The target was bacterial 3-dehydroquinate dehydratase.

Target sequence: MAKTPTVLILNGPNLNLLGEREPTIYGRTKLADIEKSCKKRAKELGLAVDFRQSNHEGELVDWIQAARRSHAAIIINPAAYTHTSVALLDALTATDLPIIEVHLSNIHRRERFRHHSYVSLAATGVICGLGAQGYLLALDAMATTLRTQEET

Starting minibinder sequence: QNPSYEPLDPEEAAEHERMLAELKEVLEEAKAVGYPALAEVARVNIANAKKYQNRRYLRLLRPELEDMKLDLEEKKAEAARNQ

All structures and binding effects described here were predicted by computation, and none was measured in an experiment.

The first candidate combined M19->K and E64->F in the binder. M19, in helix 1, had no steady contact with the target, while E64, in helix 3, lay against target H116 and hydrogen-bonded to Y118. Predicted affinity rose, and this candidate became the parent. K19 stayed clear of the target, but F64 packed among its H83, F113, H116 and Y118. Binder N45 also gained a hydrogen bond to the backbone of target H83, and binder Y57 and P63 settled against target Y118 and H116, respectively. A phenyl ring probably suited this aromatic cluster better than a carboxylate, although the two mutations were not tested separately.

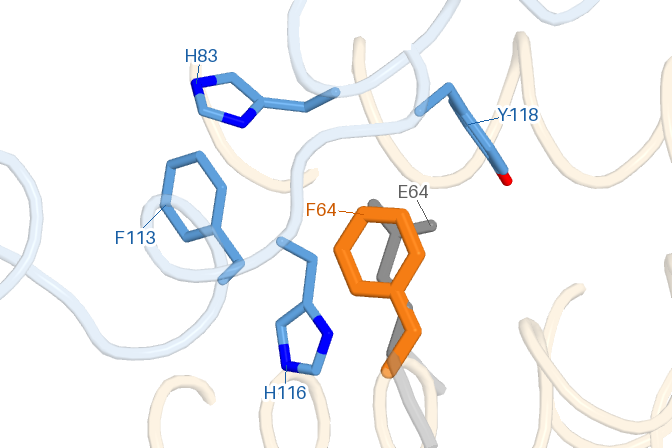
E64->F is shown with target H83, F113, H116 and Y118, with the old side chain in gray, the new one in orange and target residues in blue. Here and below, any dashes link polar atoms that lie close in one sampled model; the text follows the consensus of the predictions, so the two can differ.

A47->G removed a methyl group from binder helix 2, at a position with no regular target contact. Predicted affinity held about level, and the parent was kept. G47 made no contact either, so the methyl seemed to matter little to the interface.

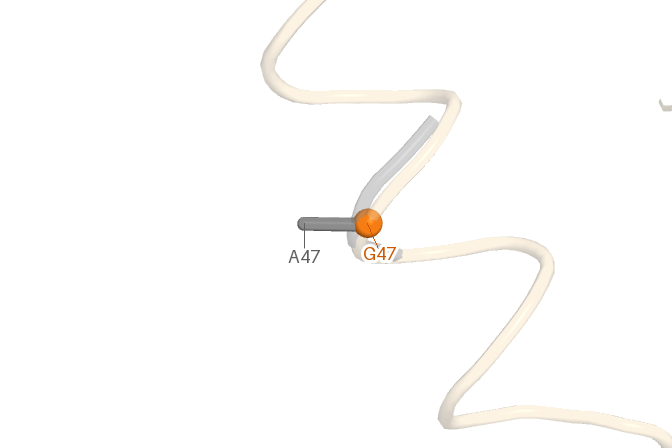
A47->G is shown, with no target residue near enough to draw.

S4->F replaced a serine that had no steady target contact in the binder's N-terminal loop. The mutation was predicted to leave binding about the same and was not carried forward. F4 did reach target T93, but a contact made from a presumably flexible tail may have been worth little.

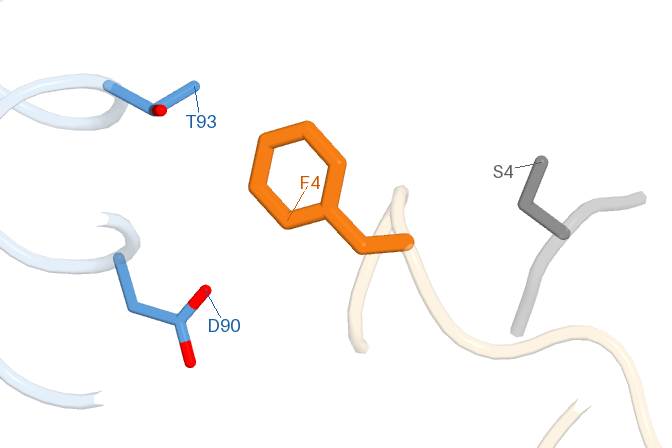
S4->F is shown with target D90 and T93, with the old binder laid onto the new pose.

Next came D71->Y in binder helix 3. D71 packed against target E111 and R112, formed a salt bridge with R112 and hydrogen-bonded to the backbone of R112 and F113. Predicted affinity fell sharply, and the parent stayed. The binder could no longer be placed on the target with confidence. A short carboxylate can accept backbone hydrogen bonds while pairing with an arginine, and a bulky, neutral tyrosine probably could not take over either job.

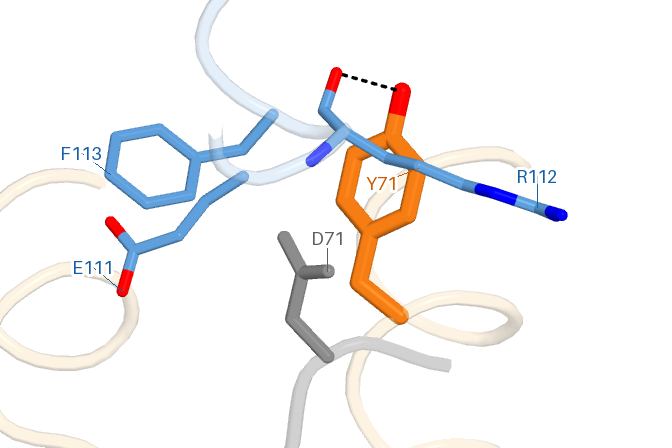
D71->Y is shown with target E111, R112 and F113.

Y35->F took the hydroxyl off a binder loop residue that rested on target F113. This was predicted to boost binding, and the candidate became the new parent. F35 kept the F113 contact, and binder V41 now also packed against target H83. The hydroxyl had no hydrogen bond to the target to lose, and a less polar ring may have fitted better beside F113.

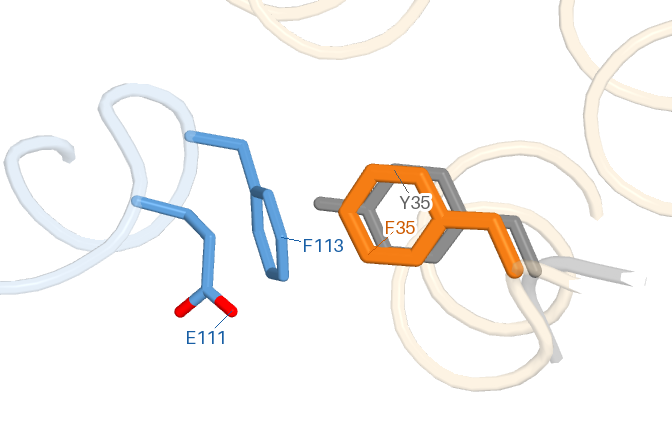
Y35->F is shown with target E111 and F113.

F64->V shrank the helix 3 side chain that sat among target H83, F113, H116 and Y118. The mutation was expected to reduce affinity greatly and was dropped. V64 reached only H116 and Y118. Binder V41 picked up target T84, but binder N45 lost its hydrogen bond to the H83 backbone and binder Y57 came off target Y118. Hydrophobicity alone was evidently not enough: the ring seemed necessary to span the site and hold neighboring contacts in place.

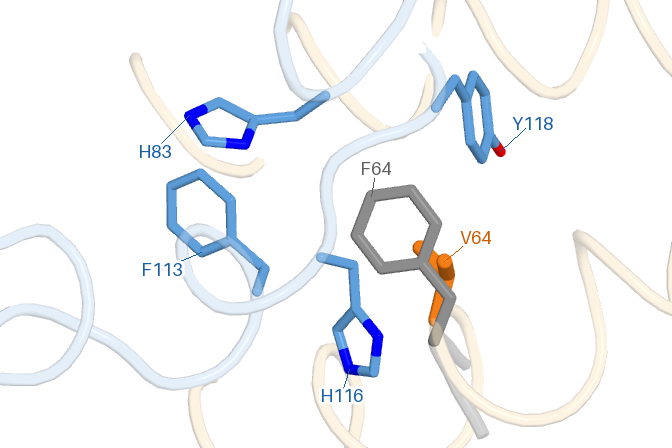
F64->V is shown with target H83, F113, H116 and Y118.

N45->I and E74->D were made together. Binder N45, in helix 2, hydrogen-bonded to target Y118 and the H83 backbone, and binder E74, in helix 3, formed a salt bridge with target R112. Predicted affinity fell steeply, and neither mutation was kept. D74 preserved the salt bridge, whereas I45 only grazed H83 and Y118. Binder V41, Y57 and P63 also lost their respective contacts with target H83, Y118 and H116. Trading a hydrogen-bonding amide for a hydrocarbon was the likelier cause, though the shorter acid could have contributed.

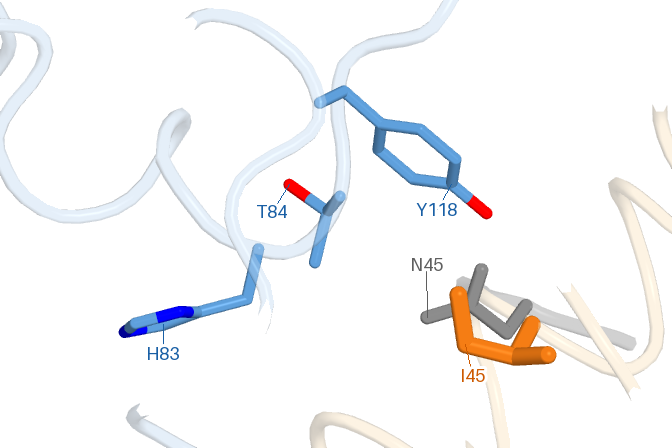
N45->I is shown with target H83, T84 and Y118.

P63->Q replaced a proline in binder helix 3 that lay against target H116. It was predicted to diminish binding substantially, so the parent was retained. Q63 still touched H116, and the contacts did not explain the loss. Proline's rigid backbone may have shaped the helix in a way that positioned the neighboring F64.

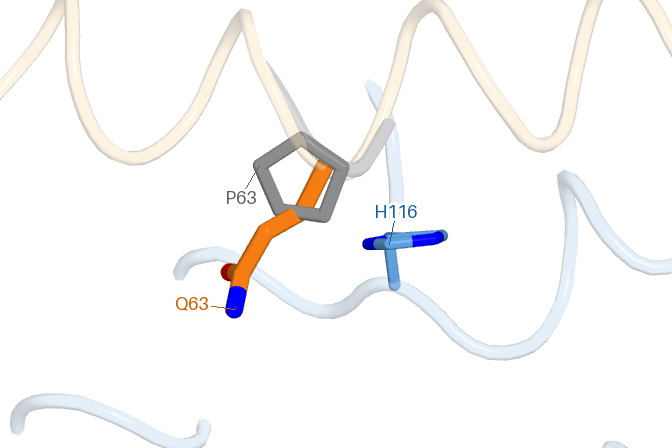
P63->Q is shown with target H116.

Another candidate paired L38->F with D71->P. Binder L38, in helix 2, packed on target F113, while binder D71 contacted target E111 and held R112 and F113 through its salt bridge and hydrogen bonds. Predicted affinity dropped heavily, and the pair was discarded. No reliable binding arrangement emerged. Proline removed the carboxylate and could have distorted helix 3, and the larger F38 may have crowded F113. The earlier D71->Y result suggested that losing the aspartate was sufficient, which left the effect of F38 unknown.

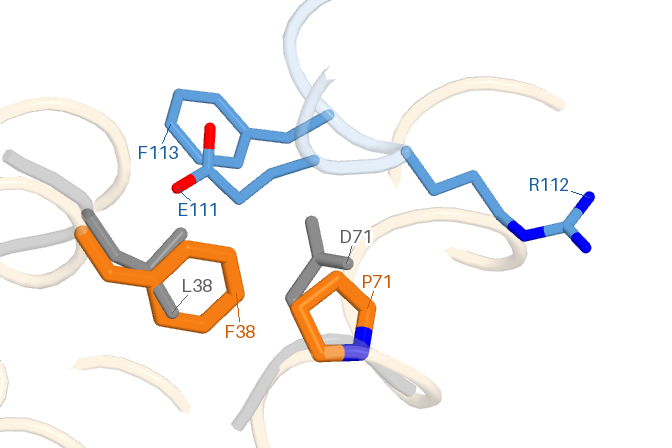
D71->P and L38->F are shown with target E111, R112 and F113.

Y52->G was combined with F64->R. Binder Y52 lay on target V86 from a loop, and binder F64 filled the target's aromatic cluster. Together the mutations were expected to reduce affinity by a wide margin, and the parent was unchanged. G52 had no steady contact, and R64 touched H116 and Y118 but missed H83 and F113. Binder V41 and N45 lost their hold on target H83, and binder Y57 left target Y118. The resemblance to F64->V pointed to the missing phenyl ring, but uncovering V86 may have added to the cost.

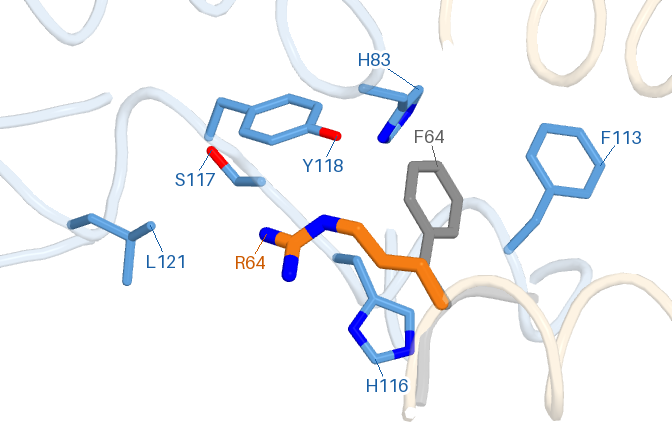
F64->R is shown with target H83, F113, H116, S117, Y118 and L121.

D9->T removed a negative charge from the binder's N-terminal loop, where D9 had no lasting target contact. Predicted affinity was essentially unchanged, and the mutation was set aside. T9 also stayed off the target, which probably explained why the charge made so little difference.

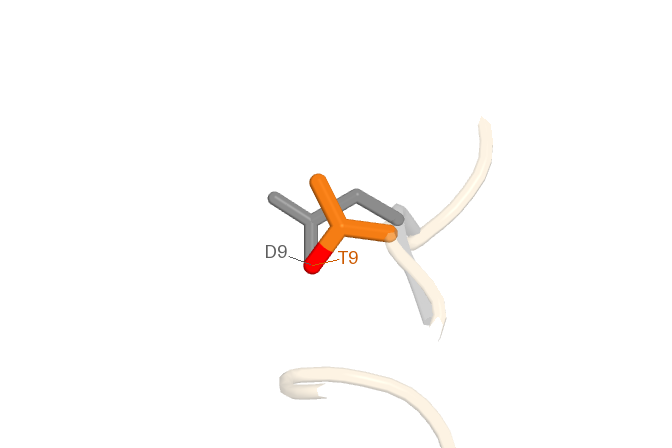
D9->T is shown, with no target residue within drawing range.

L38->D put an acid in place of the helix 2 leucine that packed against target F113. This was predicted to diminish binding severely and was not adopted. The binder's position on the target became uncertain. Burying a carboxylate beside a phenyl ring would be costly, and it probably disrupted the nonpolar patch that binder F35, L38 and V41 formed around F113.

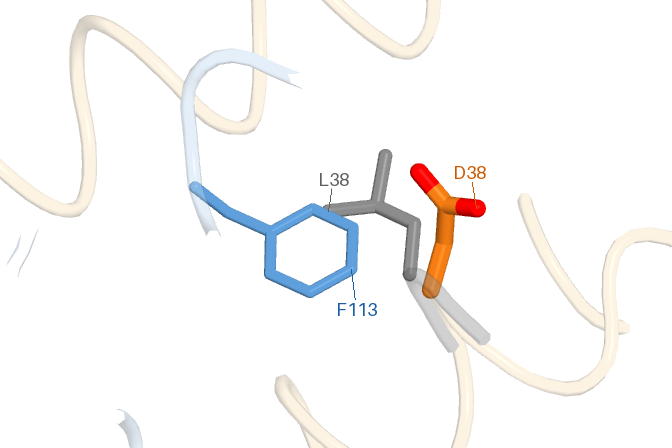
L38->D is shown with target F113.

Y57->I changed a residue of binder helix 3 that touched target V86 and Y118. Predicted affinity fell, and the parent stood. I57 kept both contacts, and binder N48 and R56 gained packing on target V86 and L89, respectively. However, binder V41 came away from target H83, and binder F64 from target Y118. The smaller, branched side chain may have let the binder shift, exchanging central contacts for less useful ones at the edge.

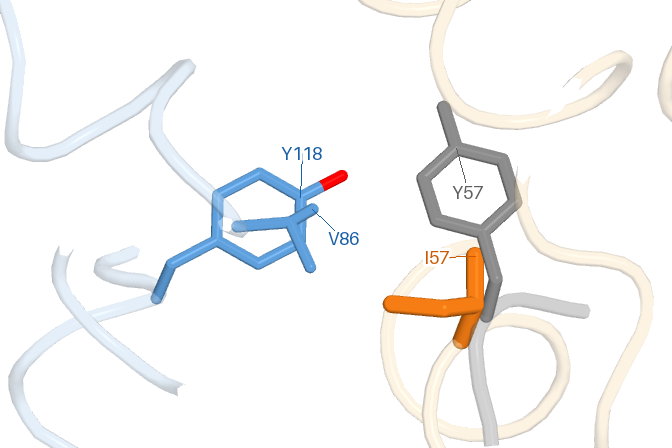
Y57->I is shown with target V86 and Y118.

P63->K revisited the binder proline beside target H116. It was expected to reduce affinity, though less than glutamine had, and was not kept. K63 still packed on H116, while binder Y57 lost contact with target V86. Since both replacements maintained the H116 contact, proline's value seemed more likely to lie in backbone shape.

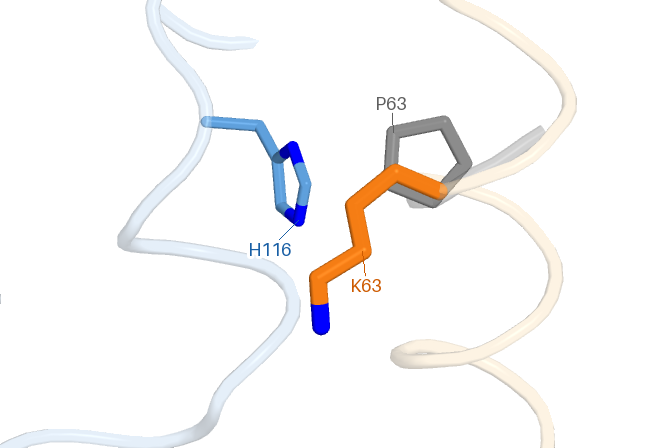
P63->K is shown with target H116.

V44->G removed the side chain from a binder helix 2 position that packed against target T84. Predicted affinity rose, and this candidate took over as the parent. G44 only brushed T84, and binder P63 no longer packed on target H116, but binder D71 added packing on target F113. The valine may have been slightly too bulky, so that removing it let the helices seat better, although the contacts alone did not establish this.

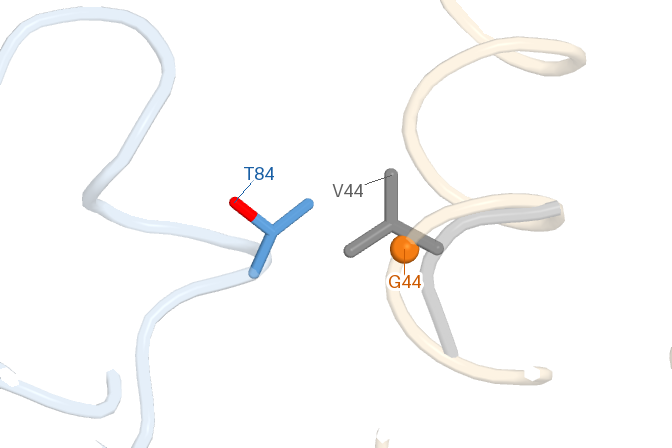
V44->G is shown with target T84.

Q1->N shortened the binder's first residue, which only skimmed target T93 and A94. Affinity was predicted to stay about where it was, and the parent was retained. N1 had no steady contact, suggesting that the faint touch at the chain end had contributed little.

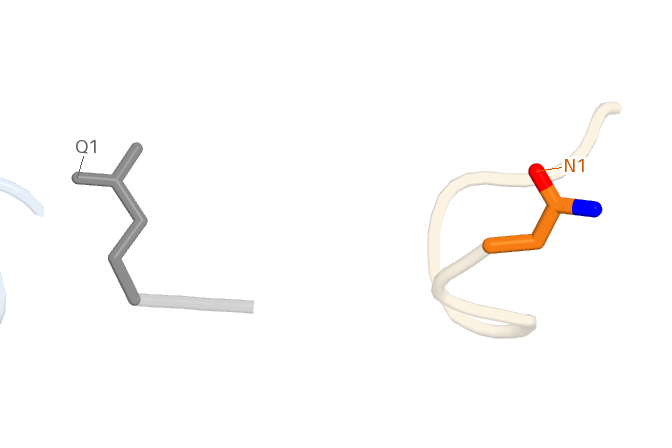
Q1->N is shown with the old binder laid onto the new pose and no target residue close enough to draw.

F35->W enlarged the binder loop ring that packed on target F113. No clear change in affinity was predicted, and F35 was kept. W35 held on to F113 and also reached target E111. The position appeared to have room for a larger aromatic, but the extra contact brought no evident benefit.

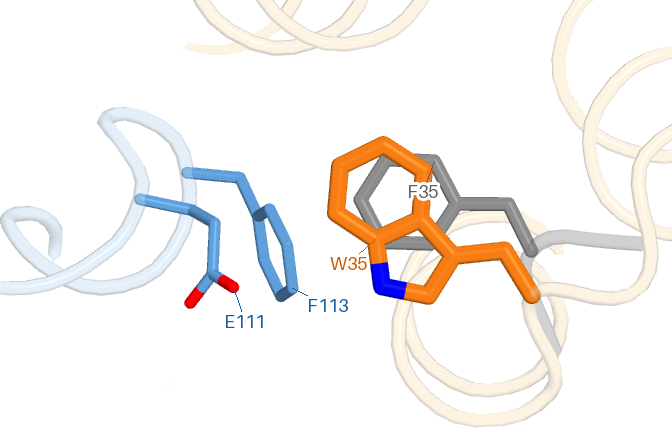
F35->W is shown with target E111 and F113.

The best design overall carried M19->K, Y35->F, V44->G and E64->F. Its predicted affinity was far above that of the starting binder, and its interface was modelled with confidence.

Final sequence: QNPSYEPLDPEEAAEHERKLAELKEVLEEAKAVGFPALAEVARGNIANAKKYQNRRYLRLLRPFLEDMKLDLEEKKAEAARNQ

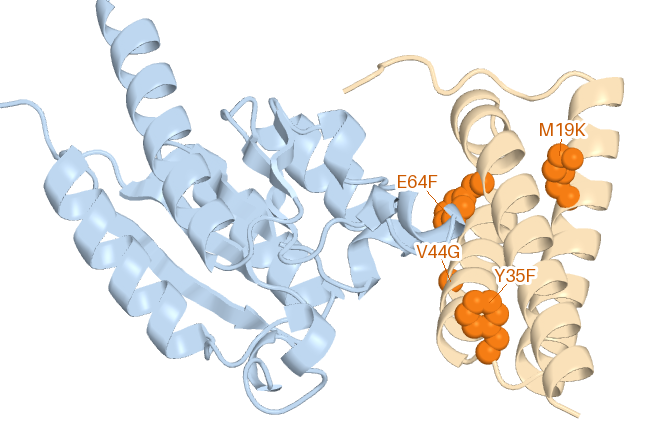
The final complex is shown with the target in pale blue, the binder in pale orange and the side chains that differ from the start as orange spheres.

Taken together, the predictions favored a binder that filled the target's H83, F113, H116 and Y118 cluster with a phenyl ring at position 64 and covered F113 with nonpolar side chains: phenylalanine or tryptophan at 35, leucine at 38 and valine at 41. They also favored well-placed polar groups, chiefly D71 against target R112 and the R112 and F113 backbone, and probably N45 against target Y118 and the H83 backbone. Tyrosine was preferred at binder position 57, proline at 63 and glycine at 44, opposite target T84.

Other binder residues completed the modelled interface without being tested on their own. N48 hydrogen-bonded to the target's T84 backbone, Y52 covered V86, R56 paired with D90, L60 packed on Y118 and L121, and D67 hydrogen-bonded to H116. Binder D67, L70 and E74 also surrounded target R112.

The predictions argued against a small or charged residue at binder position 64, an acid at 38, and giving up D71 or P63. They offered no reward for the changes tried in the N-terminal loop or for extra contacts at the rim of the site.